Mutating a minibinder against a bacterial glyoxalase-family protein

The starting design was a helical minibinder of 91 residues, modelled against a bacterial protein of the glyoxalase/bleomycin resistance protein/dioxygenase superfamily. All structures and binding effects described here were computed rather than measured.

Target sequence: MEIRRISHIGVGVRNLGAAKRFFETSFGFKTVEESTGMGLHVAFLAGGATPIELIQDEVPGGTIDKFIEKRGEGIHHLCFEVADIRKAMEELRSCGIRFLDQKPREGAHEALVAFIHPKDSYGVLIELAEYPGKTEAGFDHSCAGSAQRES

Starting design: HSRRIRKLARKLIDIIEEMLENNNYDEEAVDELYELLSELSNALEEDNEEEISDGLFQKIIQVVFNFDDDDDDHNREILEELKEFLEKQMQ

Structure prediction before any mutation:
């Protein structure tokens, strides 16, 4: 099984606005999407091949705050784009890798997503994503841009 | 909810209560909890309980990713929130 690319890097932060300003002013990132849902505030920042997804809880005490209590602000998860998530899950399961999902679920940008159990991936929370429009002319040609911009 | 869902939820609550009573957050206990949570998630999806399944998924992440071996109060809070979720959503 091979990934197409690293789709994005999720970063847990205490203050989304301040983090956005830091990446924008220090490294020239641009916020290309900002949304709320499922108890989270999320901003996607484009500035290179791989966007950064900044994540903050909508209400104190949520999953990002608990992550930060344990690990500090920082990288929360990596997302790997795959061509066929069901096939990828089947192959990884045959190697003994556990998924937190039984089946892919719908994620951002109409992706199908699934998360690897972090104990099977060196403590890193890894998300797999299959994006819609999977023709060779579509997503493969503009992988980095398409993932960032479909927000 | 189906009988399977109610039995899984009851079994999960019993395990959580035992973990809290004994201050037991070791890897074997967490693995058992995770396996049952995964079974419940699958049962909810089969019964088209998507909102509950999504909420449960968020709790699964907290258990497997946010547990802190050196912070019993932190782990207790996660388990108490999970128990409350199960009691409230599964009745």
């Amino acid at each position: 099984m091979e990934i197409r690319r690293i789709s994005h890097i999720g970063v847990g932060v205490r203050n989304l606005g301040a983090a956005k300003r830091f990446f924008e002013t220090s490294f020239g990132f641009k916020t290309v999407e900002e949304s709320t849902g499922m108890g989270l505030h999320v901003a996607f920042l484009a500035g290179g091949a791989t966007p950064i997804e900044l994540i903050q809880d909508e209400v104190p005490g949520g999953t990002i705050d608990k992550f930060i209590e344990k690990r500090g602000e920082g990288i929360h998860h990596l997302c790997f784009e795959v061509a066929d998530i069901r096939k990828a899950m089947e192959e990884l399961r045959s190697c003994g890798i556990r998924f937190l999902d039984q089946k892919p679920r719908e994620g951002a940008h109409e992706a199908l997503v699934a998360f690897i159990h972090p104990k099977d991936s060196y403590g890193v929370l890894i998300e797999l994503a299959e994006y819609p429009g999977k023709t060779e002319a579509g997503f493969d040609h503009s992988c980095a841009g398409s993932a960032q911009r479909e927000s | 909810h189906s009988r399977r869902i109610r039995k899984l939820a009851r079994k999960l609550i019993d395990i959580i209560e035992e973990m809290l009573e004994n201050n037991n957050y070791d890897e074997e206990a967490v693995d058992e909890l995770y396996e049952l949570l995964s079974e419940l998630s699958n049962a909810l999806e089969e019964d088209n309980e998507e909102e509950i399944s999504d909420g449960l998924f968020q709790k699964i992440i907290q258990v497997v990713f946010n547990f802190d071996d050196d912070d019993d109060d932190h782990n207790r809070e996660i388990l108490e929130e999970l128990k409350e979720f199960l009691e409230k959503q599964m009745q």

Helix 2 of the binder lay along target loops, with Y34 against the target's L100 and H117 and with E27 and E45 forming salt bridges to the target's K119 and R105, respectively. Helix 3 laid F57, I60, V64 and F65 on a largely hydrophobic surface that included the target's L100, F115, P118 and L125. The following loop and helix 4 met the target helix bearing K66, E69 and K70. Each round mutated the running best, initially this design, and was compared with it.

Round 1. The predicted effect of F65L with E81D was negative. In binder helix 3, L65 kept contact with the target's H76, P118 and L125 but lost the phenylalanine's packing on target F67 and R71. In helix 4, the shorter D81 gave up the salt bridge to target K66. Either loss could have been responsible, and neither mutation was kept.

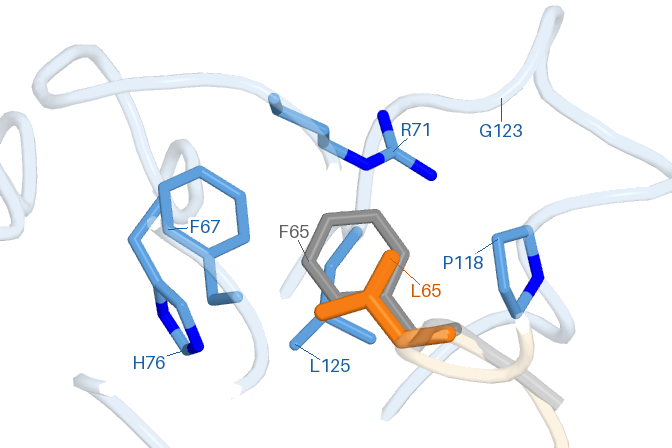
F65L near target F67, R71, H76, P118 and L125, with the old side chain in gray, the new one in orange and target residues in blue. These views use one predicted model apiece and draw its polar contacts as dashes; only those that persist from model to model count as bonds in the text.

Round 2. With I78L and E81D, the modelled interface deteriorated sharply. Both positions lie in binder helix 4, where I78 had packed against target K66 and E81 had paired with its charge. Their replacements hardly reached that lysine, and binder N66 lost its hydrogen bonds to target T63. Holding the lysine seems to depend on side-chain shape and length as well as chemistry.

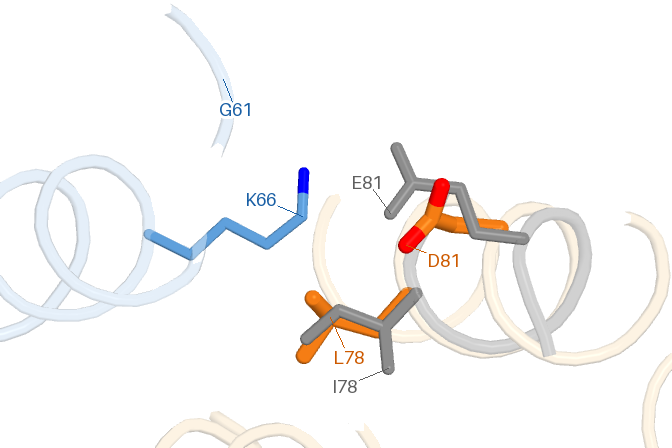
I78L and E81D beside target G61 and K66.

Round 3. N42Q and H74G together were computed to be unfavorable. The longer Q42 in binder helix 2 retained packing on target Q102 and also reached K103. In helix 4, glycine removed the histidine's packing on target K66 and E69 and its hydrogen bond to E69. This round alone could not apportion the cost.

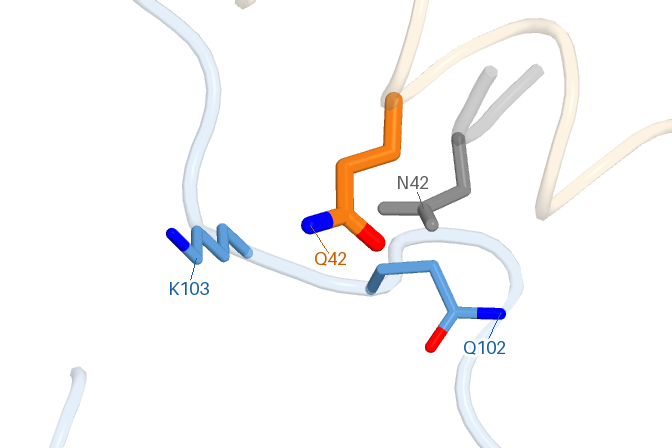
N42Q beside target Q102 and K103.

Round 4. H74G on its own was predicted to impair binding. The contacts with target K66 and E69 again disappeared, and a new salt bridge from binder D71 to target K70 did not compensate. Losing the histidine was therefore costly by itself, probably because of those contacts, though glycine also tends to destabilize helices.

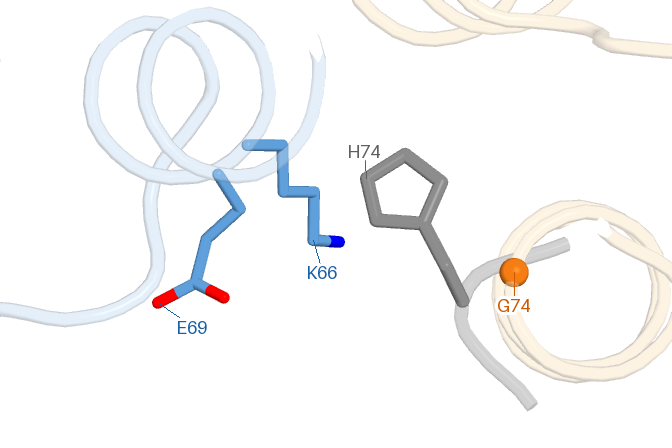
H74G beside target K66 and E69.

Round 5. Q62L, in binder helix 3, had a negative predicted effect. Glutamine had rested against target T63, whereas leucine packed on target K66. Binder N66 also lost a hydrogen bond to T63, and binder E77 its packing on the lysine. A hydrophobic side chain may have unsettled this polar corner.

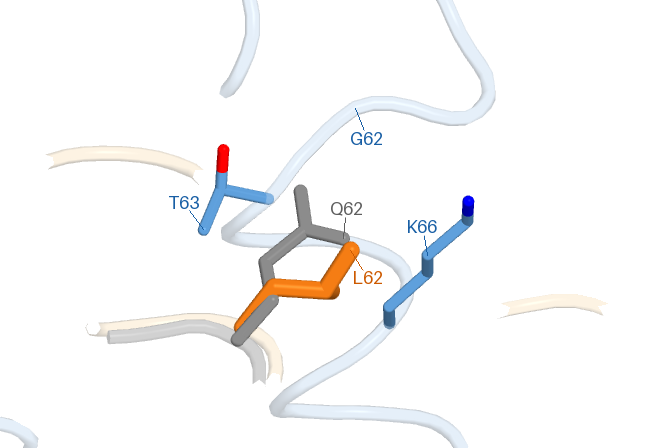
Q62L near target G62, T63 and K66.

Round 6. The modelled interface deteriorated with S38H and F65H. In binder helix 2, position 38 traded a hydrogen bond to target Q102 for one to the backbone of target L100. H65 hydrogen-bonded to the backbone of target H76 and still touched target F67 and L125, but lost packing on R71, H76 and P118. Like leucine, histidine covered less of this pocket than phenylalanine, although neither was tested alone.

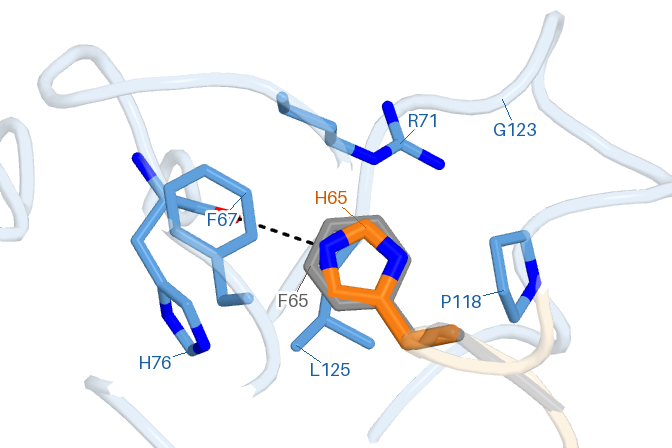
F65H among target F67, R71, H76, P118 and L125.

Round 7. E27Q was computed to be unfavorable. This helix 2 residue of the binder still packed on target K119, but a neutral hydrogen bond replaced the salt bridge. Because glutamine and glutamate are nearly the same size, the lost charge is the likeliest explanation.

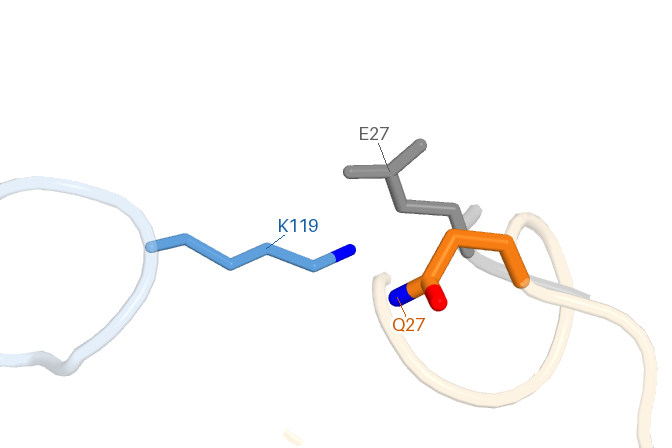
E27Q beside target K119.

Round 8. E45L was predicted to improve binding greatly and became the running best. In binder helix 2, a salt bridge to target R105 gave way to leucine packing against that arginine. Nearby, binder S41 gained a hydrogen bond to R105, N42 gained one to target Q102, and S38 switched from Q102 to the backbone of target L100. Arginine offers a hydrocarbon stem as well as a charge, and covering it may have helped the helix settle. The gain came despite a lost salt bridge between binder E77 and target K66.

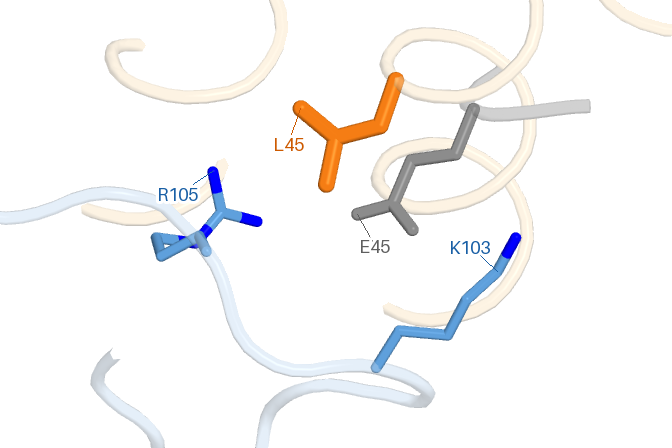
E45L near target K103 and R105.

Round 9. S53P with H74I had a strongly negative predicted effect. In the running best, S53 of binder helix 3 hydrogen-bonded to target R105; proline removed that bond and may have strained the helix. I74 touched target E69 but could not hydrogen-bond to it, and no longer packed on target K66. Both mutations plausibly contributed.

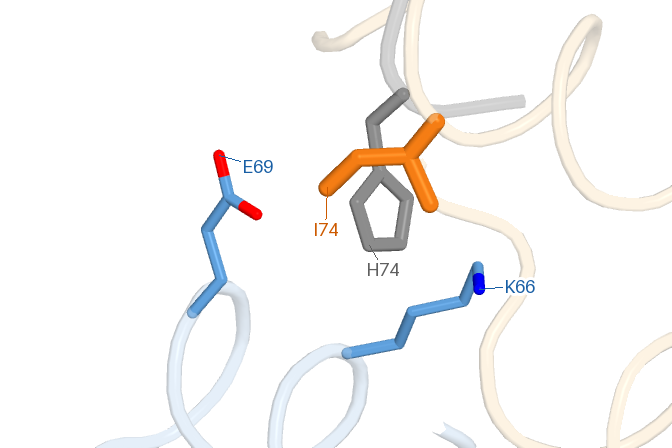
H74I beside target K66 and E69.

Round 10. N75L made the modelled interface deteriorate markedly. Neither asparagine nor leucine at this position in binder helix 4 held a stable contact with the target, so direct contacts do not explain the result. Binder N66 lost its hydrogen bonds to target T63, and F65 shifted from target P118 toward H76, suggesting an indirect effect on the binder's shape or placement.

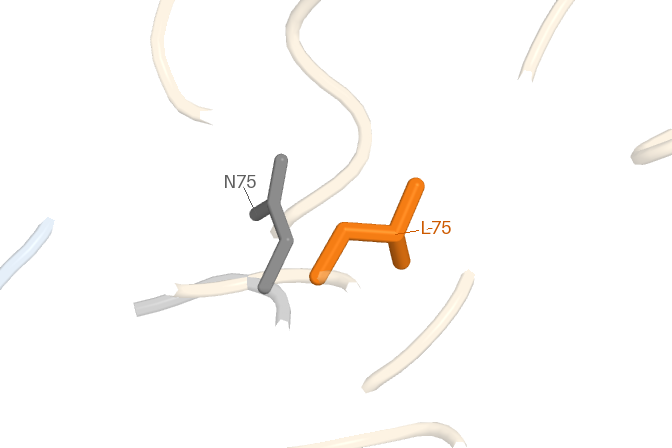
N75L, with no target residue near enough to be drawn.

Round 11. Y34V and D54T were predicted to impair binding. Binder Y34 had hydrogen-bonded to the backbone of target F99 and packed on L100 and H117, whereas the small valine only grazed L100. In helix 3, T54 kept the aspartate's contact with target M38 but lost its salt bridge to R105. New contacts from binder Q58, I61 and F65 did not offset these losses.

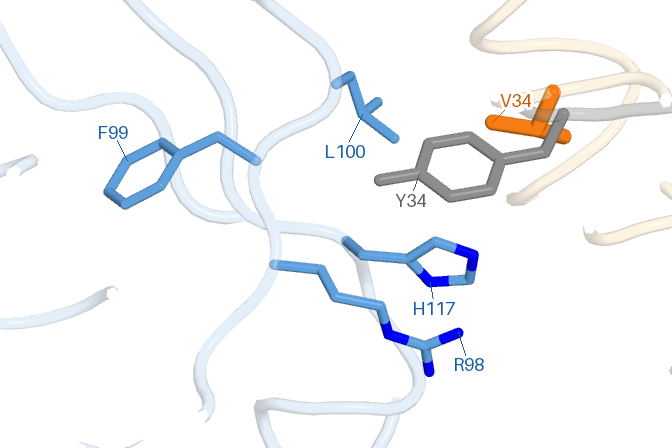
Y34V near target R98, F99, L100 and H117.

Round 12. The predicted effect of E50K with E51R was positive, and both joined E45L in the running best. E50, in binder helix 3, had sat close to the like-charged target E106. K50 instead packed on that residue and hydrogen-bonded to its backbone. Relief of repulsion is a reasonable explanation. Position 51 had no lasting target contact before or after, but the two mutations were not tested separately.

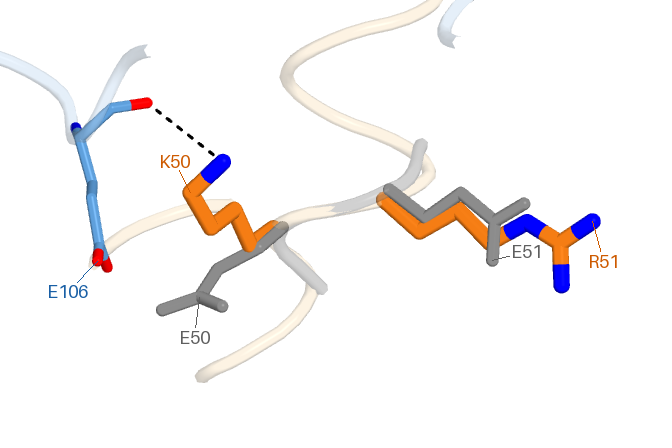
E50K and E51R near target E106.

Round 13. S38I with N42Q left predicted binding about the same, and the running best stood. Binder I38 replaced a hydrogen bond to the backbone of target L100 with packing on that leucine. Q42 lost the hydrogen bond to target Q102 but packed on both Q102 and K103, while binder E46 lost its salt bridge to K103. Added packing may have balanced the lost polar contacts.

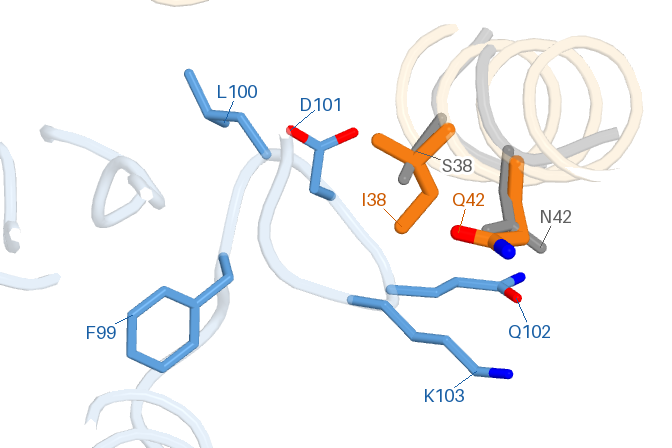
S38I and N42Q along target F99, L100, D101, Q102 and K103.

Round 14. D68Q, in the binder loop after helix 3, was computed to be unfavorable. Both side chains packed on target K70, and binder F65 even gained a backbone hydrogen bond to that lysine. The contacts offer no clear reason for the decline.

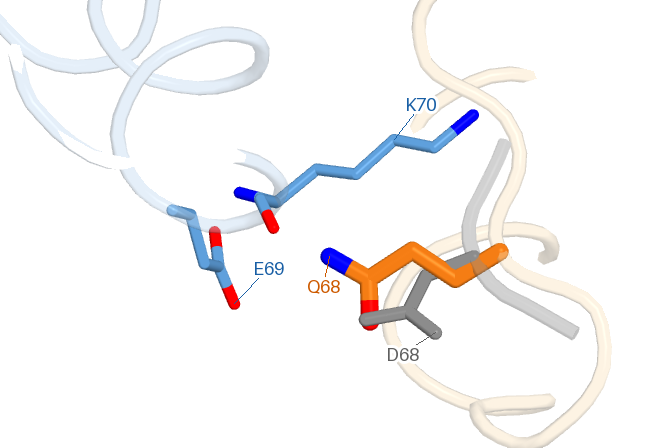
D68Q near target E69 and K70.

Round 15. D68S with D73E was computed to be roughly neutral and was not carried forward. Binder S68 scarcely touched target K70, and position 73 in helix 4 stayed out of regular contact with the target. Unless E73 compensated, position 68 needed neither its charge nor close packing, so charge loss alone is a doubtful explanation for round 14.

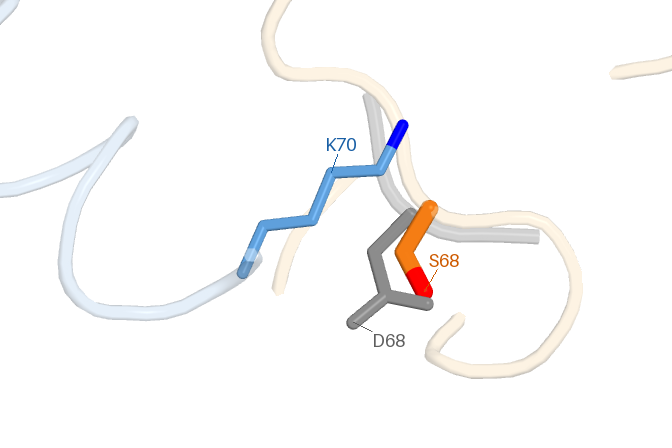
D68S beside target K70.

Round 16. N42Q and H74G, now made on the updated running best, were predicted to impair binding. Binder Q42 packed on target Q102 and K103, exchanging a hydrogen bond to Q102 for one to the K103 backbone. G74 again gave up the contacts with target K66 and E69. Given round 4, the glycine was the likelier cause.

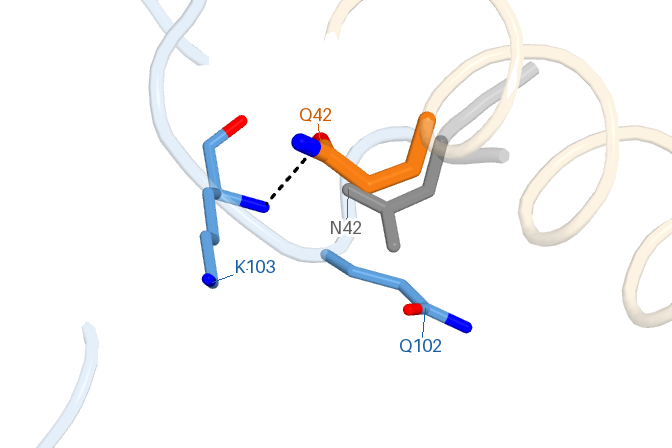
N42Q next to target Q102 and K103.

The best design overall was that of round 12, carrying E45L, E50K and E51R. Its modelled interface was confidently predicted and greatly improved over the start.

Final design: HSRRIRKLARKLIDIIEEMLENNNYDEEAVDELYELLSELSNALLEDNEKRISDGLFQKIIQVVFNFDDDDDDHNREILEELKEFLEKQMQ

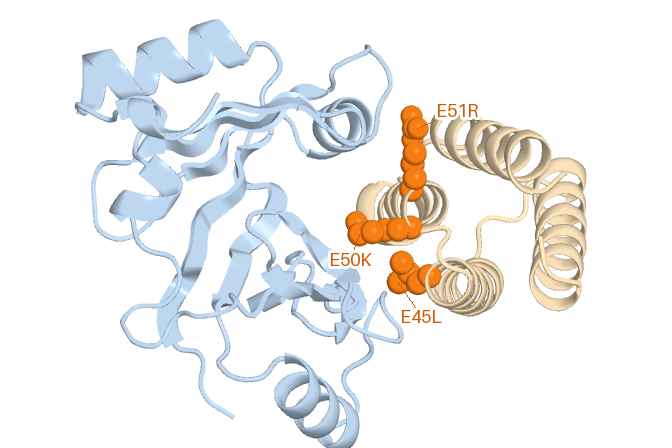
The final complex, with the target in pale blue, the binder in pale orange and the side chains that differ from the start as orange spheres.

Against this target, the predictions favor a hydrophobic center bordered by well-matched polar contacts. Binder Y34, F57, I60, V64 and F65 carry that center, covering the target's L100, F115, H117, P118 and L125. Large aromatics appear preferable at 34 and 65, although their replacements always came with other mutations, and F57, I60 and V64 were never varied.

Around target R105, the predictions favor leucine at binder position 45, with S41, S53 and D54 supplying polar partners. They favor the K50 and R51 pair over glutamates near target E106, and an acid at binder position 27 facing target K119. Along the target helix from T63 to K70, they favor keeping the binder's Q62, H74, I78 and E81, with N66 hydrogen-bonded to T63. Binder positions 38 and 42 tolerated a joint change, as did 68 and 73. The predictions argue against glycine at 74, glutamine at 68, leucine at 62 or 75, and probably proline at 53; position 75 mattered even without touching the target.